Biochemist: The target is a MoaD/ThiS family protein from Caldisericum exile: MARVTIFLHGDLREKLGIERLYLKADTVKDLIEQLKDKFPNLEDDVKFGRLIILINGRNIETLLKEATQLEDFDLVSLTLKDGGMIDFFPPDGGG

The starting minibinder is: DLPKGLSKKDAVKVLTDVLNSPKTSPADRKILEKGIAAAKAGKEPVVPITLSDSTAARLYKTVSKYKGDADKYMRMLANPDDPNKVNVQIYVAQ

Structure prediction before any mutation:
């Protein structure tokens, strides 16, 4: 399993009282499932723009669309490496 | 993955919109000014800037609003030395 770090940004850091979370996951899909367990409102928050999640700099919504649209594609590109970084951003202050 | 990049004009536009926000700190404004100059110069396919996490999030949202998919035009990565900052890479079309 790859070791990944979740960085919490902005008001999320204050609300949760932590700067980082550490998880072990083999794939982006496994990681997303673990995140859903930890943050039950995750899907709605991302869908409605209340949360931006980047996995190694790539938006989680984009990664999921690519995985579902490439059924004949090897899902190895969704495999996590040790030292992977996930960033949680609250909505921008301008919006 | 990188052949799209923002045009120089679009890169300057999104950076300027964030620069002009009253929420942008003086420190971030200075960094954005350097990014705008680098985008105008067009010497590199990637303009690297380090912004506060709130300003980086606003830039990401701005690119998403104008181009529909910020992932084709930029990357944002946590800064390992400062959890309040984000290393941003803006891709500029050559």
């Amino acid at each position: 399993m790859a070791r990944v770090t979740i960085f919490l940004h902005g008001d999320l850091r204050e609300k949760l009282g932590i700067e980082r979370l550490y998880l072990k996951a083999d794939t982006v899909k496994d990681l997303i499932e673990q995140l859903k367990d930890k943050f039950p409102n995750l899907e709605d928050d991302v869908k409605f723009g209340r949360l931006i999640i980047l996995i190694n700099g790539r938006n989680i919504e984009t990664l999921l669309k690519e995985a579902t649209q490439l059924e004949d594609f090897d899902l190895v590109s969704l495999t996590l490496k040790d030292g992977g970084m996930i960033d949680f951003f609250p909505p921008d202050g301008g919006g | 993955d990188l052949p799209k990049g923002l045009s120089k004009k679009d890169a300057v536009k999104v950076l300027t919109d964030v620069l002009n926000s009253p929420k942008t700190s003086p420190a971030d404004r200075k960094i954005l000014e350097k990014g705008i100059a680098a985008a105008k110069a067009g010497k590199e396919p990637v303009v690297p800037i380090t912004l506060s996490d709130s300003t980086a999030a606003r830039l990401y949202k701005t690119v998403s609003k104008y181009k529909g998919d910020a992932d084709k035009y930029m990357r944002m990565l946590a800064n390992p030395d400062d959890p309040n900052k984000v290393n941003v890479q803006i891709y500029v079309a050559q």

Structural biologist: All structures and changes in binding here are computed predictions, unconfirmed by measurement.

Biochemist: The first trial is K61R, in the binder's third helix. What does the lysine touch?

Structural biologist: That is unclear, since the starting design has no reliable placement. The swap ranks better and gives us the parent sequence to build on. Arg61 lies against target Ile52, Pro91 and Asp92 and hydrogen-bonds to the Pro90 backbone. Its broad guanidinium group probably helps anchor that loop.

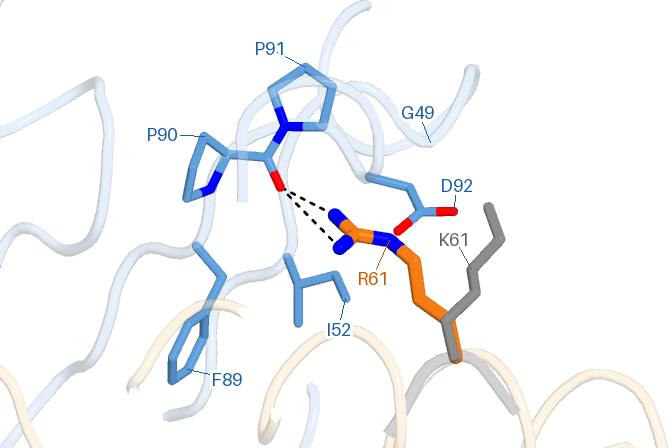
K61R near target Ile52, Pro90, Pro91 and Asp92, with the old side chain gray, the new orange and target residues blue. Dashes in these pictures mark polar contacts in a single prediction; some don't hold up in repeat predictions, and the text doesn't count them.

Biochemist: What about A57E + D71W? Binder Ala57 rests on target Phe89, while Asp71, in a loop, forms a salt bridge with target Arg58 and a hydrogen bond to the Asn59 backbone.

Structural biologist: The variant ranks far worse, with no dependable docking. Putting charge against an aromatic ring or losing the salt bridge could each be responsible.

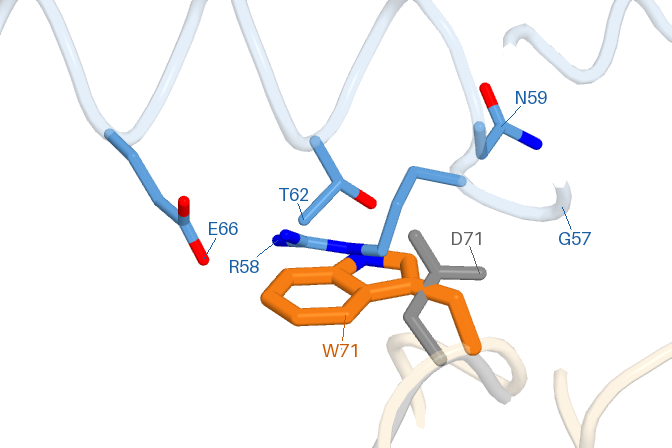
D71W overlaid on the parent's pose, near target Arg58, Asn59 and Thr62.

Biochemist: N84G changes a binder loop residue that hydrogen-bonds to target Arg13. How does it fare?

Structural biologist: The predicted effect is positive, and the swap is kept. Glycine only grazes Arg13, so contacts don't explain the gain. Perhaps the loop benefits from a freer backbone.

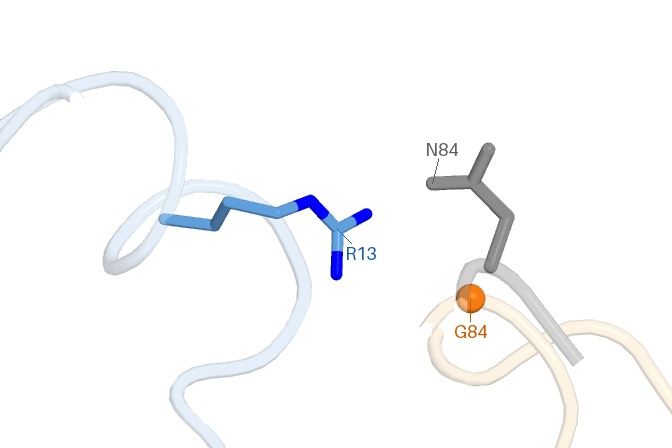
N84G beside target Arg13.

Biochemist: And A57I + R61T + M76T? Binder Ala57 meets target Phe89, Arg61 holds Ile52, Pro90 and Pro91, and Met76, in the second strand, covers Leu54 and Phe89.

Structural biologist: It ranks about level, so the parent sequence stays. Ile57 reaches target Ile52 as well as Phe89, Thr61 makes only glancing contact, and Thr76 retains just Leu54. The added hydrophobic packing may offset the losses.

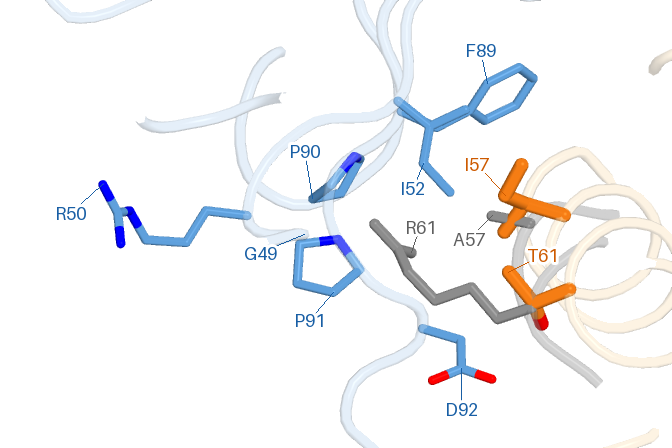
R61T and A57I near target Ile52, Phe89, Pro90 and Pro91.

Biochemist: What does D71S do to the binder's link with target Arg58 and Asn59?

Structural biologist: The modelled interface deteriorates sharply. Serine merely brushes target Asn59 and Thr62, and binder Arg75 stops resting on target Arg58. This isolated swap suggests that the carboxylate matters, since a short, neutral hydroxyl cannot replace the salt bridge.

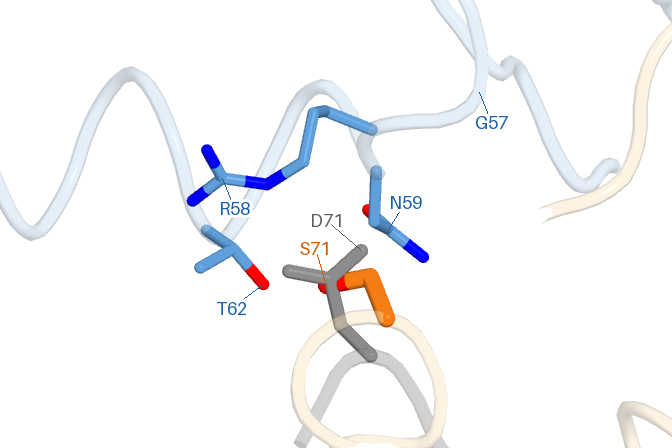
D71S near target Arg58, Asn59 and Thr62.

Biochemist: In the binder's third strand, Val86 sits against target Phe89. What happens with V86T?

Structural biologist: It is far inferior by the score, and no convincing pose emerges. Threonine has nearly valine's shape but trades a methyl for a hydroxyl, so this spot probably needs a nonpolar surface.

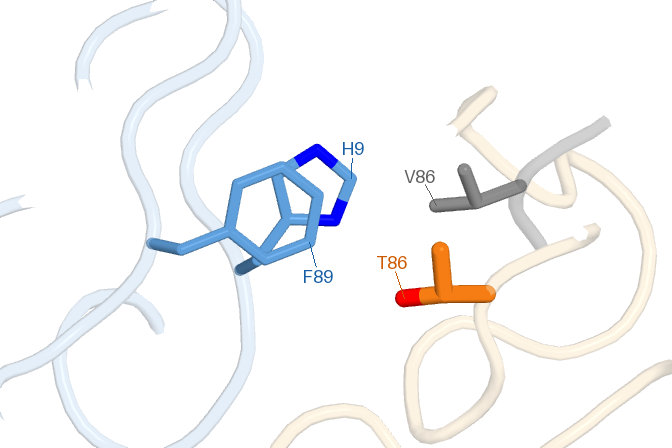
V86T near target His9 and Phe89.

Biochemist: Then D71L + V86F, replacing the binder's partners for target Arg58 and Phe89?

Structural biologist: The pair ranks much worse, leaving the placement uncertain. Leucine cannot form the salt bridge, and phenylalanine may crowd the target's ring, though their effects can't be separated.

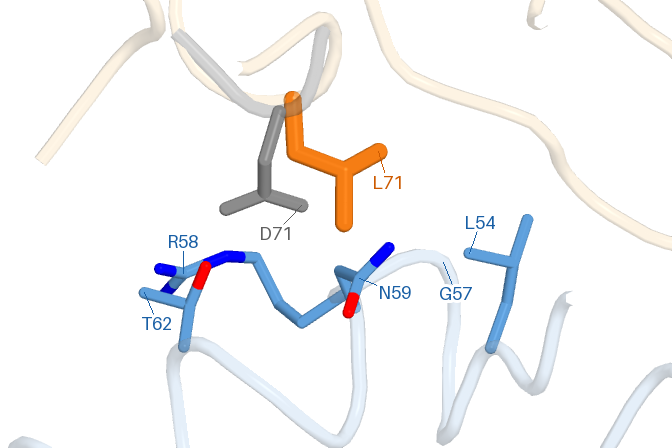
D71L overlaid on the parent's pose, near target Arg58 and Asn59.

Biochemist: D53S + Y60H alters the third helix. Binder Asp53 pairs with target Arg13 and hydrogen-bonds to His9 and the Gly10 backbone. Tyr60 covers target Ile52 and Leu54 and hydrogen-bonds to Asn59.

Structural biologist: Together they are predicted to destabilize the complex. Ser53 keeps His9 and touches Phe89 but loses Gly10 and Arg13. His60 still touches Ile52 and Asn59, without the hydrogen bond or the Leu54 contact. Either set of losses could outweigh the hydrogen bonds gained elsewhere.

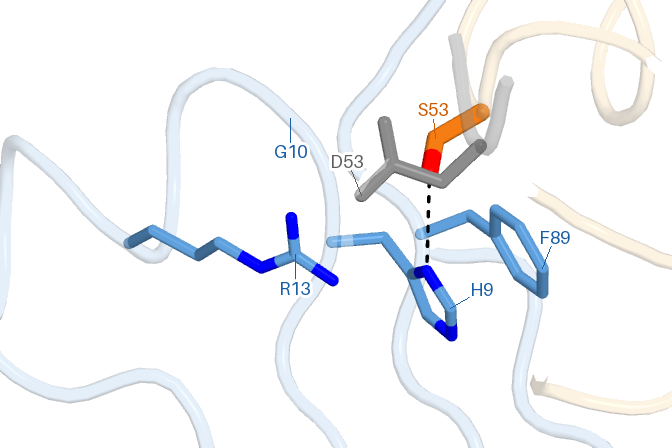
D53S near target His9, Gly10, Arg13 and Phe89.

Biochemist: How about D53T alone, at that same site by target His9, Gly10 and Arg13?

Structural biologist: The predicted effect is strongly negative, with no settled binding mode. Like serine, threonine lacks the charge, and its branched side chain may also fit less well and strain the helix.

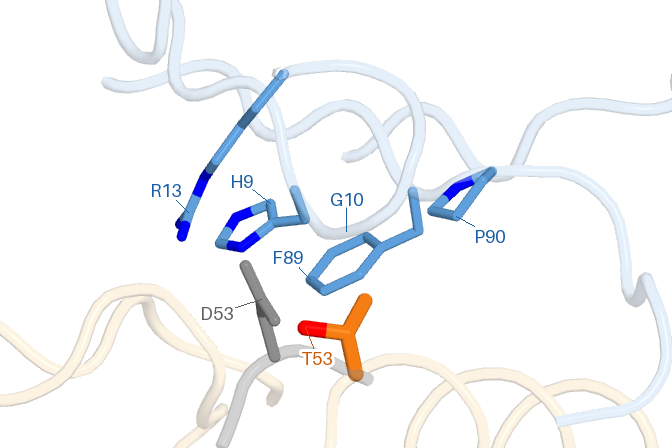
D53T near target His9, Gly10 and Arg13.

Biochemist: Consider D53N + A57V + A78F. Besides Asp53's polar network and Ala57's contact with target Phe89, this involves binder Ala78, which touches target Phe7 and makes a backbone hydrogen bond to Asp87.

Structural biologist: It ranks far worse and can't be placed reliably. Losing the charge at 53 is a plausible cause, as is bulk at 78, but no swap is isolated.

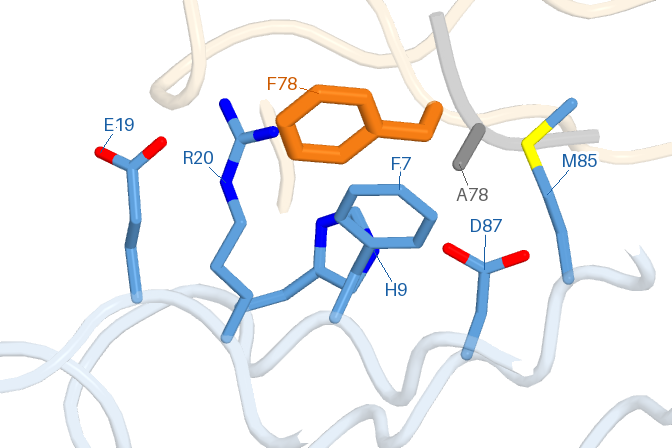
A78F near target Phe7, Met85 and Asp87.

Biochemist: Binder Ser54, in the third helix, has no lasting contact with the target. What comes of S54K?

Structural biologist: The modelled interface improves, and the swap joins the parent sequence. Lys54 lies over target Gly10 and forms salt bridges with Asp11 and Glu14. A long, positive side chain apparently reaches an acidic patch that serine leaves unused.

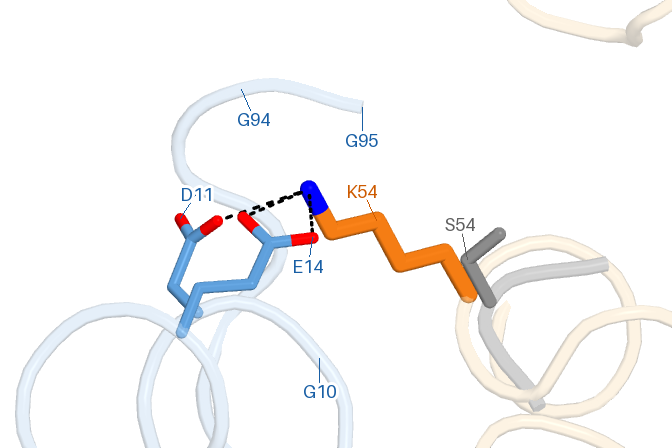
S54K near target Gly10, Asp11 and Glu14.

Biochemist: And R58Y + D71W + P80L? The binder's own Arg58 pairs with target Asp92, Asp71 holds target Arg58, Asn59 and Thr62, and Pro80 contacts target Phe7 and Arg20.

Structural biologist: The trio is much inferior by the score, with no trustworthy pose. Two salt bridges are removed, and losing Asp71 might suffice, judging by D71S.

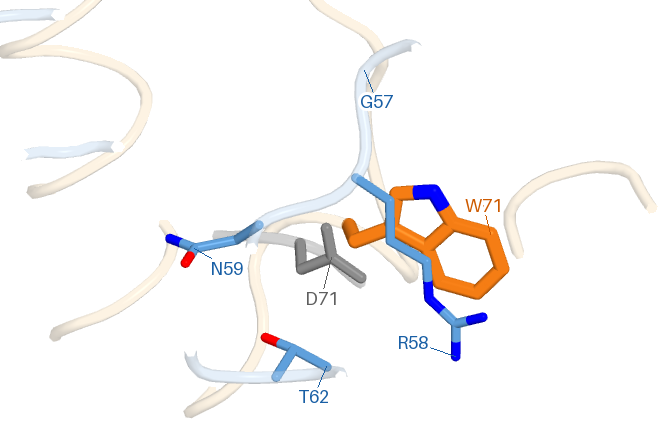
D71W near target Arg58, Asn59 and Thr62.

Biochemist: What of L77R + D81N? Binder Leu77 skims target Asn56, Gly57 and Asp87, and Asp81 has no regular partner.

Structural biologist: This ranks better, and both swaps carry forward. Arg77 only brushes target Met85 and Asp87, and Asn81 makes no stable contact, though binder Ala78 regains its backbone hydrogen bond to Asp87. A more positive charge might suit the nearby acid, but the contacts explain little.

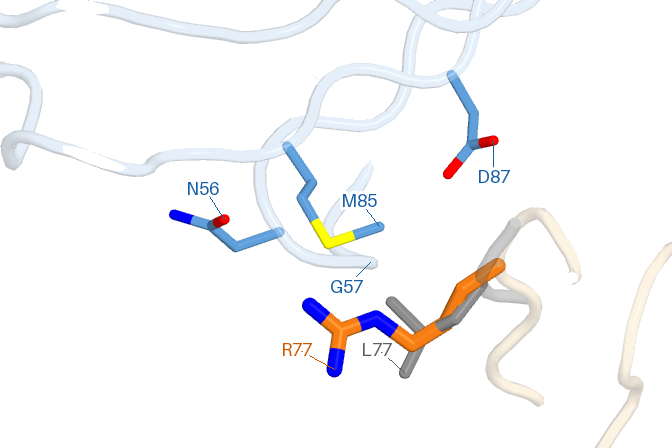
L77R near target Asn56, Met85 and Asp87.

Biochemist: Now A57G + R77A + A78P. Binder Ala57 rests on target Phe89, Arg77 grazes Met85 and Asp87, and Ala78 engages Phe7 and Asp87.

Structural biologist: The combination is predicted to stabilize the complex, and all three enter the parent sequence. Gly57 makes little contact and Ala77 nothing steady, while Pro78 keeps target Phe7 without the Asp87 bond. Binder Pro80 loses its contacts, but Arg61 gains the target Phe89 backbone and Pro91, and binder Arg58 pairs with Asp92. The helix may settle more snugly, though no single swap can take credit.

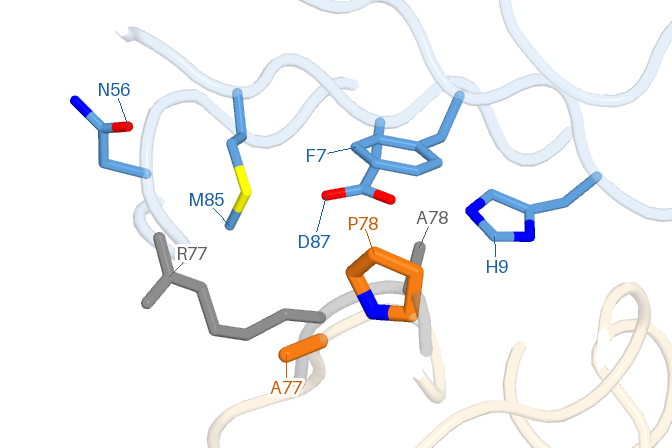
A78P and R77A near target Phe7, Met85 and Asp87.

Biochemist: What happens with R61Y + M76I? Binder Arg61 now hydrogen-bonds to the backbone of target Arg50, Phe89 and Pro90, and Met76 spans Leu54 and Phe89.

Structural biologist: The predicted effect is heavily negative. Tyr61 finds no steady partner, Ile76 keeps only Phe89, and binder Arg58 loses target Asp92. Losing the backbone bonds probably hurts, although the earlier variant with threonine at both positions held level, so context seems to matter.

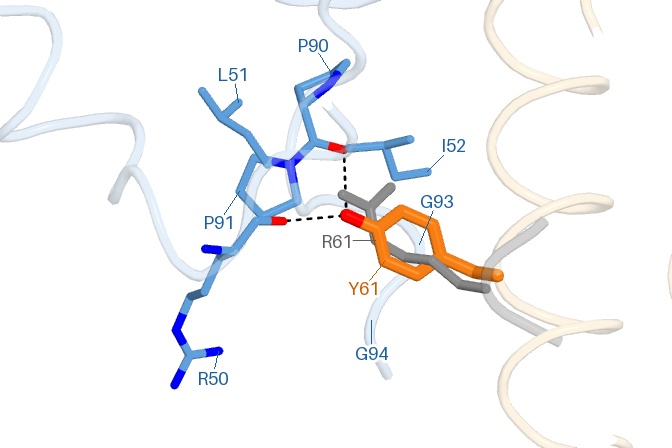
R61Y near target Arg50, Ile52, Pro90 and Pro91.

Biochemist: D53E lengthens the binder's acid beside target His9, Gly10 and Arg13. How does it rank?

Structural biologist: Far worse, and the docking becomes unreliable. Charge alone seems insufficient: an extra methylene probably misplaces the carboxylate between the target's backbone and Arg13.

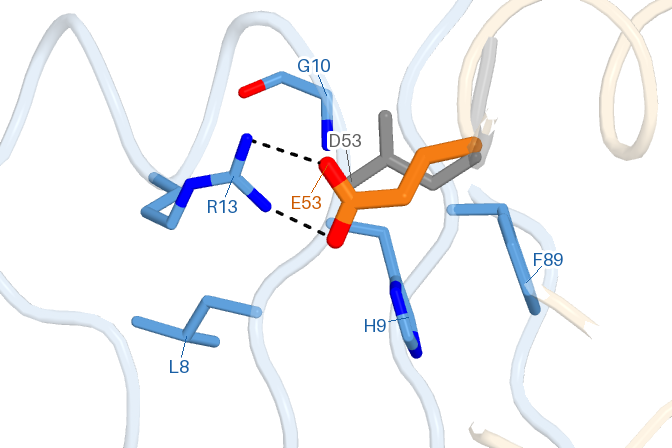
D53E near target His9, Gly10 and Arg13.

Biochemist: And D69I + D71H + M76V? Binder Asp69 hydrogen-bonds to target Thr62, Asp71 holds Arg58 and Asn59, and Met76 covers Leu54 and Phe89.

Structural biologist: The modelled interface deteriorates greatly, leaving no clear pose. Both loop acids go and the hydrophobic side chain shortens. Blame can't be divided, but the result fits the other Asp71 replacements.

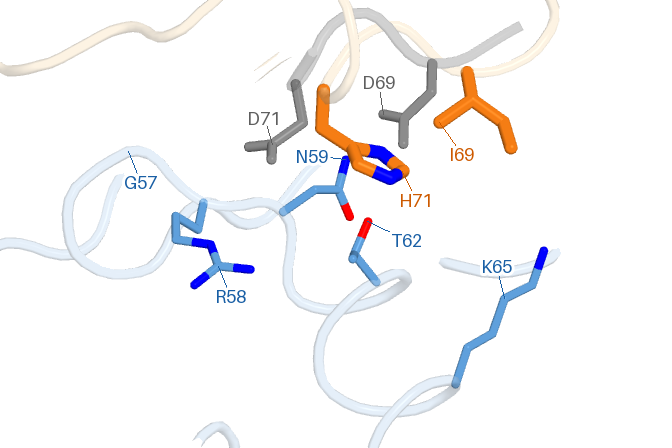
D71H and D69I near target Arg58, Asn59 and Thr62.

Biochemist: Binder Arg75, in the second strand, sits close to the like-charged target Arg58. What does R75Y do?

Structural biologist: It ranks worse, so the parent sequence stands. Tyrosine lies against target Gly57, while binder Asp71 loses touch with Thr62. Arg75 may help position that loop, so removing an apparent repulsion need not pay.

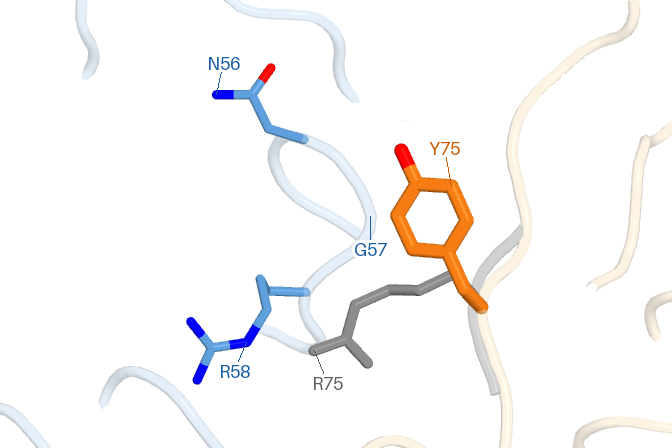
R75Y near target Asn56, Gly57 and Arg58.

Biochemist: Which design comes out best overall?

Structural biologist: The one carrying S54K + A57G + K61R + L77A + A78P + D81N + N84G. It ranks far better than the start and has a confidently predicted interface: DLPKGLSKKDAVKVLTDVLNSPKTSPADRKILEKGIAAAKAGKEPVVPITLSDKTAGRLYRTVSKYKGDADKYMRMAPNPNDPGKVNVQIYVAQ

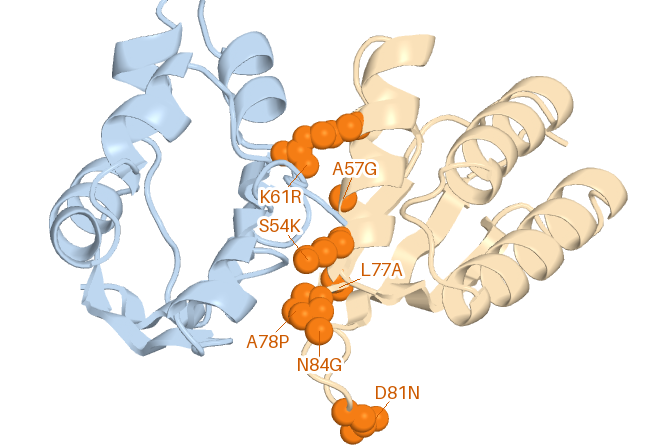
The final complex, target pale blue and binder pale orange, with side chains that differ from the start as orange spheres.

Biochemist: So what does this target want from a binder?

Structural biologist: The predictions favor a hydrophobic center ringed by well-placed charges. Binder Tyr60, Met76 and Val86 cover target Ile52, Leu54 and Phe89, with Pro78 on Phe7. Around them, aspartate at binder 53 meets target His9, Gly10 and Arg13, and aspartate at 71 meets target Arg58 and Asn59, while Asp69 bonds to Thr62. Lysine at binder 54 reaches target Asp11 and Glu14, arginine at 61 grips the backbone at Arg50, Phe89 and Pro90, and arginine at 58 pairs with Asp92.

They argue against replacing Asp53 or Asp71, even with glutamate at 53, against a polar group at 86, and against tyrosine at 75. Small residues suit the best design at 57, 77 and 84, though only Gly84 is tested alone. Larger aromatics at 58, 61, 78 and 86 appear only in poorly ranked combinations, so that warning is less certain.